Mutating an antibody Fv against a periplasmic mercury ion-binding protein

The target was a periplasmic mercury ion-binding protein, with the sequence: MSHEKTVLRWASVLSLLTAPTWASIQTVMLSVSSMNCPVCPITVKKALNKVPGVSKTNMNFEKRQAIVTFDDAKTSVDALTRATRDAGYPSVLAGSRNE

The starting Fv, numbered sequentially along each chain, was: VH: QVQLQQPGADLVRPGVSVKLSCKASGYTFTGRFMNWVKQRPGQGLEWIGMIFPDNGNTRLSQKFKDKATLTVDKSSSTAYMQLSSPTSEDSAVYYCARPSDDGLWFDYWGQGTLVTVSA VL: DIVLTQSPASLTVSLGQRATISCRASKSVYDGKDDELEWYQQKPGQPPKLLIYRASTLESGIPARFSGSGSRTDFTLTINPVEADDVATYYCQQGEDVPLTFGGGTKLEIK

All structures and effects on binding were computed, and none was tested by experiment.

The first variant was VL D31L. In CDR-L1, Asp31 formed a salt bridge with target Lys45 and hydrogen bonds with target Asn49, both on a helix. The variant was predicted to bind far more weakly than the starting design, which remained the incumbent. Leucine packed against Lys45 and Lys46 and kept the backbone hydrogen bond to Asn49, but the salt bridge vanished, as did the one from VL Asp34 to Lys45. Nonpolar contact was apparently a poor substitute for charge pairing here.

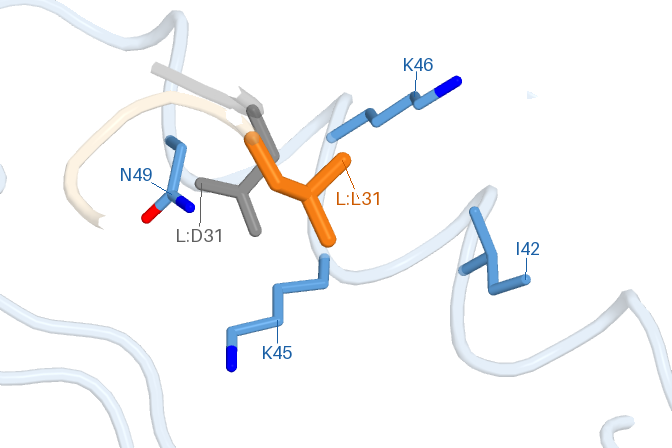
VL D31L near target Ile42, Lys45, Lys46 and Asn49, with the old side chain gray, the new one orange and target residues blue. Each close-up shows one of several predicted models, with close polar atoms joined by dashes; the description keeps to bonds found in a majority of the models.

VH N57Q lengthened a CDR-H2 residue that hydrogen bonded to the backbone of target Asn36, in a loop. With this mutation, predicted affinity stayed put, and the incumbent was kept. Glutamine only grazed target Asn36, Cys37 and Pro38, which suggested that the original hydrogen bond contributed little.

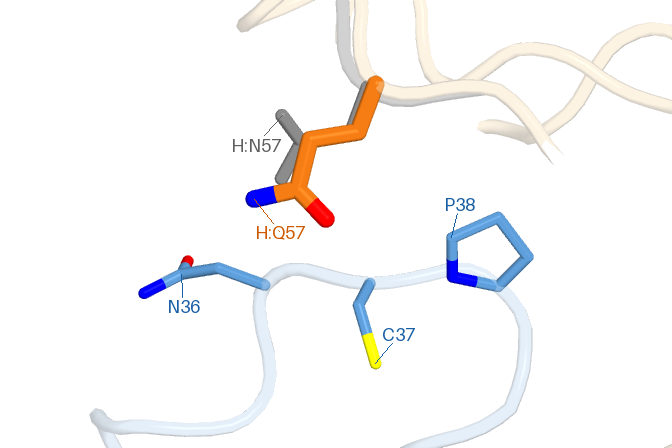
VH N57Q beside target Asn36, Cys37 and Pro38.

VL G95D added an acidic side chain in CDR-L3, where glycine had only slight contact with target Ile42. In this variant the modeled interaction was preserved, and the incumbent stood. Aspartate was just as peripheral, and the loss of the backbone hydrogen bond from VL Asp31 to target Asn49 had no evident cost.

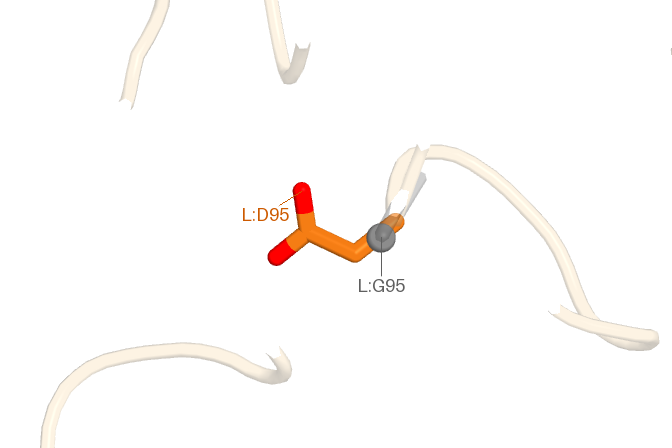
VL G95D, with no target residue close enough to be drawn.

VL G32P replaced a CDR-L1 glycine that brushed target Asn49. The variant was expected to bind more weakly than the incumbent and was dropped. Proline packed against Asn49, so the contacts did not explain the decline. Its ring may have restricted a loop that benefited from the backbone freedom of glycine.

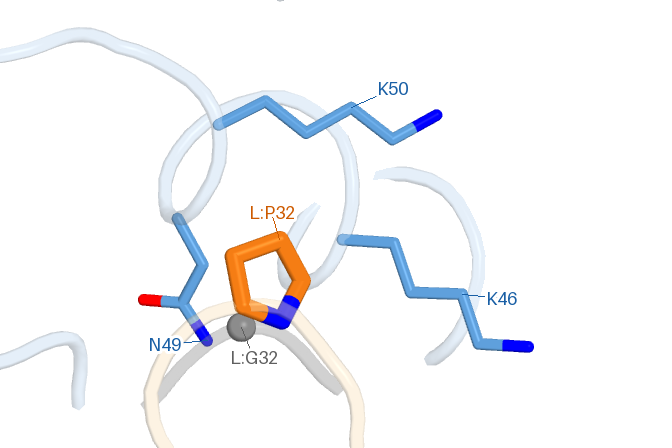
VL G32P near target Lys46, Asn49 and Lys50.

VH F33D changed a CDR-H1 phenylalanine that rested against target Cys37, Pro38, Pro41 and Phe61. Predicted affinity fell sharply, and the mutation was discarded. The variant could not be placed reliably on the target. A carboxylate is costly to strip of water, and this nonpolar patch probably offered nothing in return.

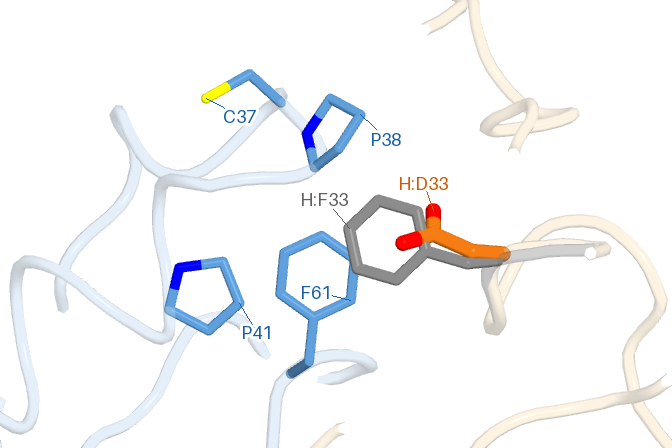
VH F33D laid onto the incumbent's pose, with target Cys37, Pro38, Pro41 and Phe61.

VH R32A shortened the neighboring arginine, which formed a salt bridge with target Glu62. The modeled interaction was greatly weakened, so arginine stayed. No dependable binding geometry emerged. Alanine has neither the reach nor the charge to engage Glu62, and either loss could have mattered.

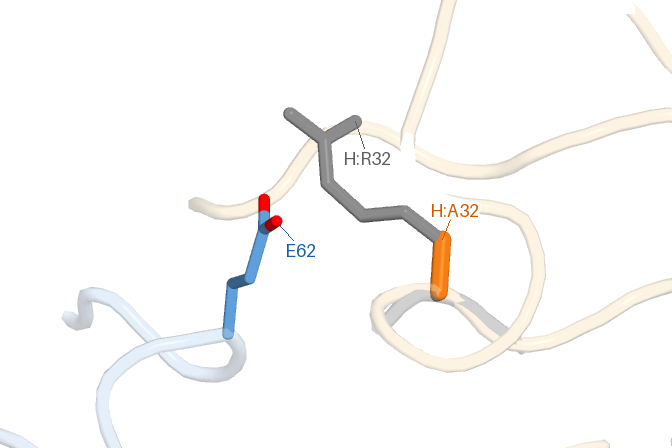
VH R32A laid onto the incumbent's pose, with target Glu62.

VH F33I returned to the phenylalanine on the patch formed by target Cys37, Pro38, Pro41 and Phe61. The variant was predicted to bind more strongly and became the incumbent. Isoleucine packed only on Pro38 and Phe61, but its neighbors adjusted: VH Arg32 packed on target Glu62, VH Phe52 reached Pro38, and VH Arg59 moved from Pro38 to target Val39. VL Asp31 lost its backbone hydrogen bond to target Asn49. A smaller side chain that was still hydrophobic may have let the surrounding loops settle better.

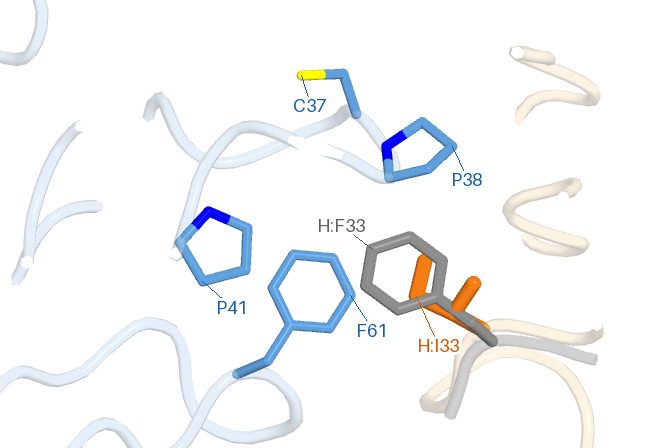
VH F33I against target Cys37, Pro38, Pro41 and Phe61.

VH N55H altered a CDR-H2 asparagine that hydrogen bonded to the backbone of target Asn36. Predicted affinity decreased, and the incumbent was retained. Histidine packed on Asn36 and hydrogen bonded to it, though no longer to its backbone, while VL Asp31 recovered its backbone bond to target Asn49. The compact amide perhaps fitted the target's main chain better than a ring could.

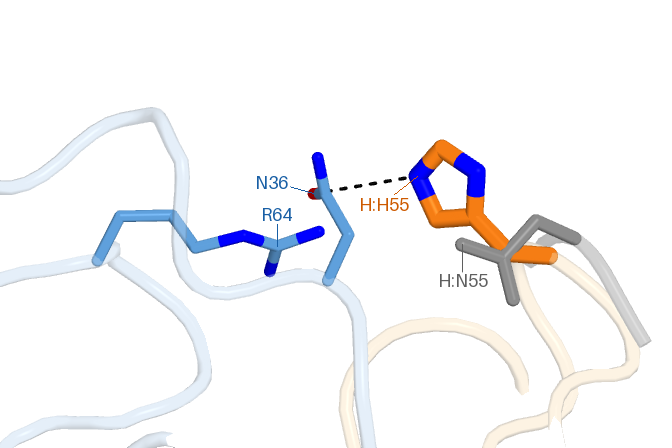
VH N55H near target Asn36 and Arg64.

VH N57D put a charge on the other asparagine bonded to the backbone of target Asn36. The modeled interaction was strengthened, and this variant became the incumbent, now carrying VH F33I+N57D. Aspartate gave up the hydrogen bond and packed on target Pro38, as VH Arg59 again did too. As with glutamine, the bond seemed dispensable. Closer packing around Pro38 may have helped, although the contacts revealed no role for the charge.

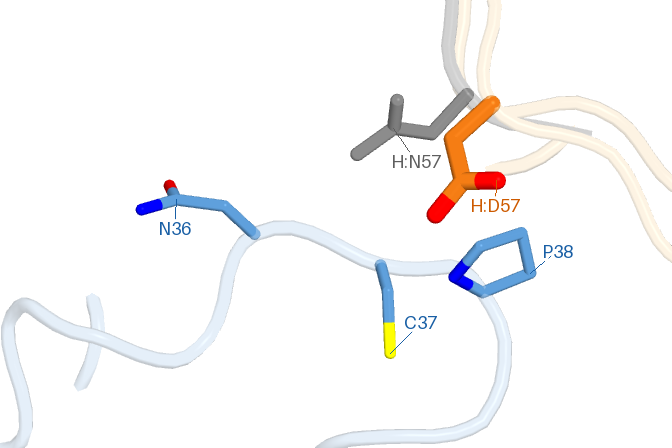
VH N57D beside target Asn36, Cys37 and Pro38.

VH G31N added a side chain to a CDR-H1 glycine that lightly touched target Phe61 and Glu62. The variant was expected to bind far more weakly than the incumbent and was set aside. Asparagine packed on Glu62, which hardly accounted for so large a drop. The loop may have needed the small size or flexibility of glycine.

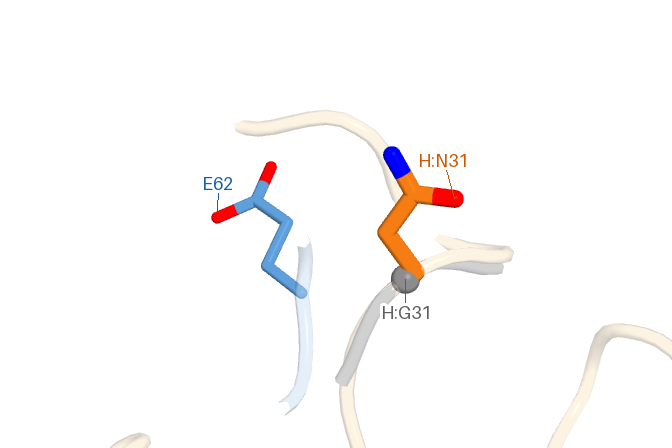
VH G31N next to target Glu62.

VH I33L exchanged the isoleucine lying on target Pro38 and Phe61 for its isomer. Predicted affinity was essentially unchanged, so isoleucine was kept. Leucine packed on the same residues, and VH Asp54 gained a salt bridge with target Arg64. The site seemed to favor a medium aliphatic side chain, with little regard for where it branched.

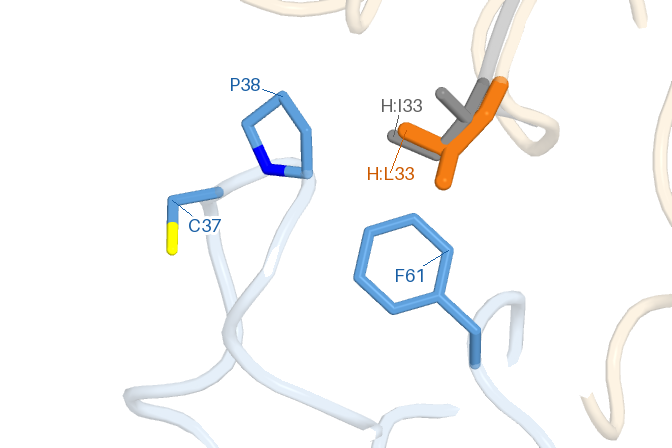
VH I33L against target Cys37, Pro38 and Phe61.

VL D34S removed a CDR-L1 carboxylate that paired with target Lys45. The modeled interaction was weakened, and aspartate was retained. Serine made no lasting contact with the target, although VL Lys33 gained a hydrogen bond to the backbone of target Asn49. Like VL D31L, this suggested that Lys45 was best met by a cluster of acidic residues.

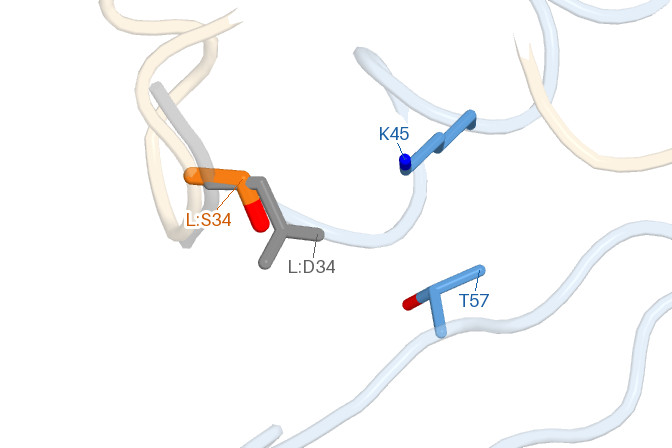
VL D34S near target Lys45 and Thr57.

VH D102E lengthened a CDR-H3 aspartate that lay against a target strand, hydrogen bonding to Asn58 and to the backbone of Met59. The variant was predicted to bind much more weakly than the incumbent and was not kept. Glutamate only skimmed target Lys45, Asn58 and Met59. The adjacent VH Asp101 lost packing and a hydrogen bond with target Phe61, and VH Arg59 left target Pro38. The charge was the same, so the extra methylene probably put the carboxylate out of register with its partners.

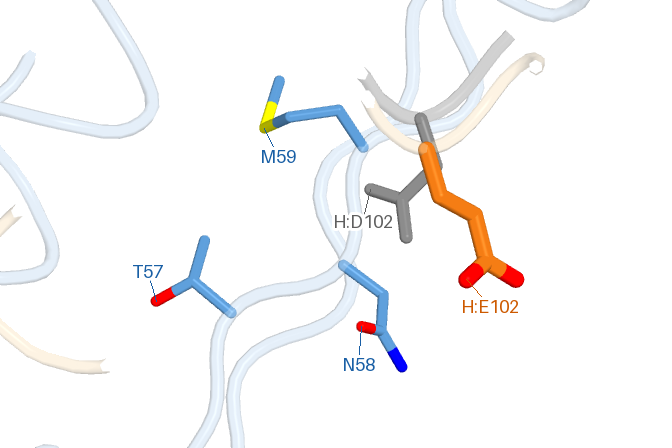
VH D102E beside target Thr57, Asn58 and Met59.

VH D101R reversed the charge of a CDR-H3 residue that packed on target Asn60, Phe61 and Glu62 and hydrogen bonded to the backbone of the latter two, despite lying near the like charge of Glu62. Predicted affinity dropped steeply, and the incumbent stood. The model gave no trustworthy arrangement of the complex. Arginine might have complemented Glu62, but its long side chain cannot accept hydrogen bonds from backbone amides, a likely role of the aspartate.

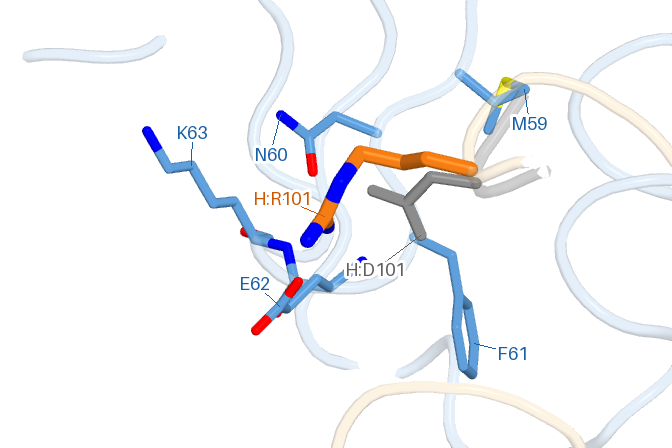
VH D101R laid onto the incumbent's pose, with target Met59, Asn60, Phe61, Glu62 and Lys63.

VH D102L put a nonpolar side chain in place of the aspartate bonded to target Asn58 and Met59. The modeled interaction was severely weakened, and the mutation was dropped. The variant's position on the target was uncertain. Leucine branches as aspartate does but has no polar side-chain atoms, so a similar shape was apparently not enough.

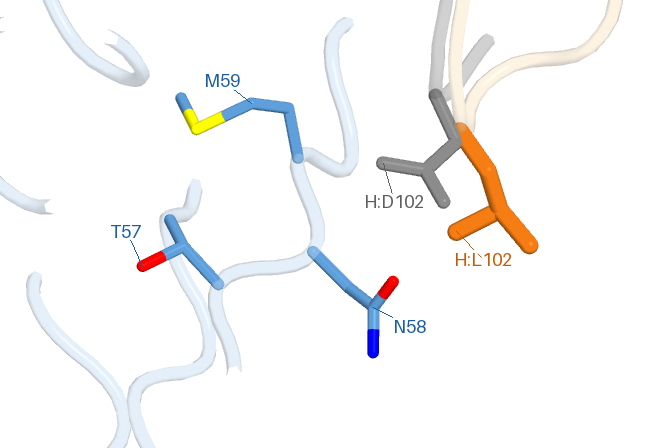
VH D102L near target Thr57, Asn58 and Met59.

VH L104Y enlarged a CDR-H3 leucine that packed on target Ile42, in the helix. The variant was expected to bind more strongly and became the incumbent. Tyrosine kept the Ile42 contact and added a hydrogen bond to the backbone of target Pro38. VL Asp31 gained packing on target Lys45 and its backbone bond to Asn49, while VH Arg59 lost contact with Pro38 and VL Glu96 lost a backbone bond to target Lys46. The ring probably preserved nonpolar packing while delivering a hydroxyl to a main-chain carbonyl.

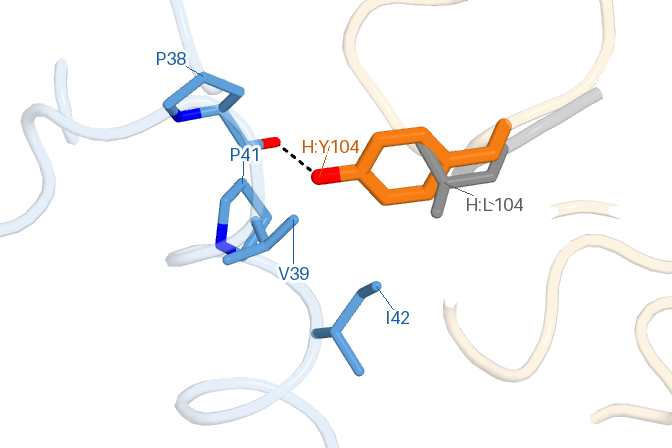
VH L104Y near target Pro38, Val39, Pro41 and Ile42.

VH Y104D replaced that tyrosine, with its contacts to target Pro38 and Ile42, by a short acid. Predicted affinity decreased greatly, so tyrosine stayed. No convincing bound orientation was found. Leucine and tyrosine could both cover Ile42, whereas aspartate presumably brought an unpaired charge to a hydrophobic surface.

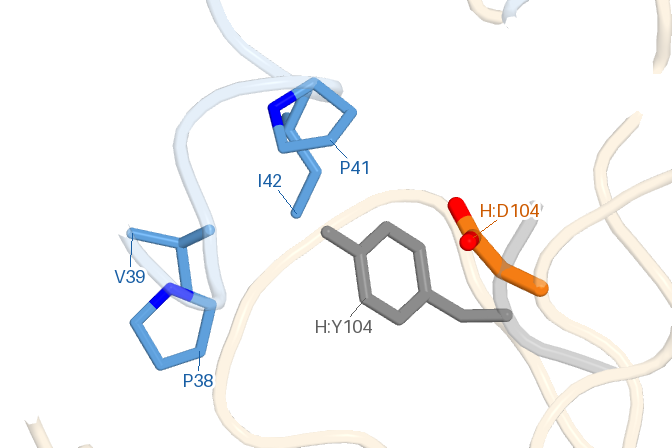
VH Y104D laid onto the incumbent's pose, with target Pro38, Val39, Pro41 and Ile42.

VH D102Y placed an aromatic ring where aspartate hydrogen bonded to target Asn58 and the Met59 backbone. The modeled interaction was much weakened, and the incumbent was unchanged. Tyrosine packed on target Met59 and Asn60 but made neither hydrogen bond. Taken with glutamate and leucine, it suggested that this site required both the length and the polar tip of aspartate.

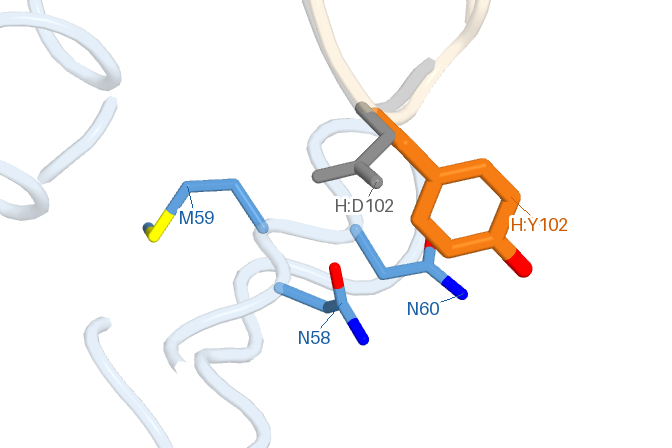
VH D102Y beside target Asn58, Met59 and Asn60.

The best design overall carried VH F33I+N57D+L104Y. Its interface was modeled with confidence, and it was predicted to bind far better than the starting Fv. Its sequence was: VH: QVQLQQPGADLVRPGVSVKLSCKASGYTFTGRIMNWVKQRPGQGLEWIGMIFPDNGDTRLSQKFKDKATLTVDKSSSTAYMQLSSPTSEDSAVYYCARPSDDGYWFDYWGQGTLVTVSA VL: DIVLTQSPASLTVSLGQRATISCRASKSVYDGKDDELEWYQQKPGQPPKLLIYRASTLESGIPARFSGSGSRTDFTLTINPVEADDVATYYCQQGEDVPLTFGGGTKLEIK

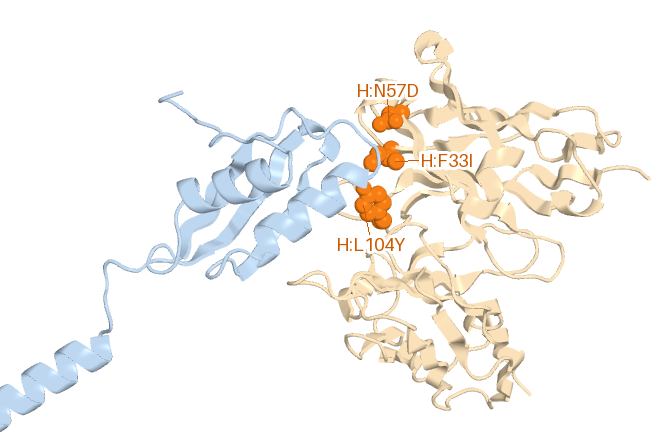
The final complex, with the target pale blue, the binder pale orange and the side chains that differ from the start as orange spheres.

On the target's nonpolar surface, the predictions favored isoleucine or leucine at VH 33 against Pro38 and Phe61, and tyrosine at VH 104, covering Ile42 while bonding to the Pro38 backbone. Aspartate was strongly disfavored at both positions. Along target residues Asn58 to Glu62, they favored keeping VH Asp101 and Asp102, whose short side chains suited hydrogen bonding to the backbone, and VH Arg32 against Glu62. Around target Asn36 and Pro38, they favored asparagine at VH 55 and aspartate at VH 57.

On the helix, the predictions favored acidic partners for target Lys45, notably VL Asp31 and Asp34. VL Glu36 also paired with Lys45, and VL Glu96 with target Lys46, though neither was varied. The changes to avoid were neutralizing the aspartates around Lys45, enlarging the CDR-H3 aspartates, and replacing the glycines at VH 31 and VL 32, where added contact came with weaker predicted binding.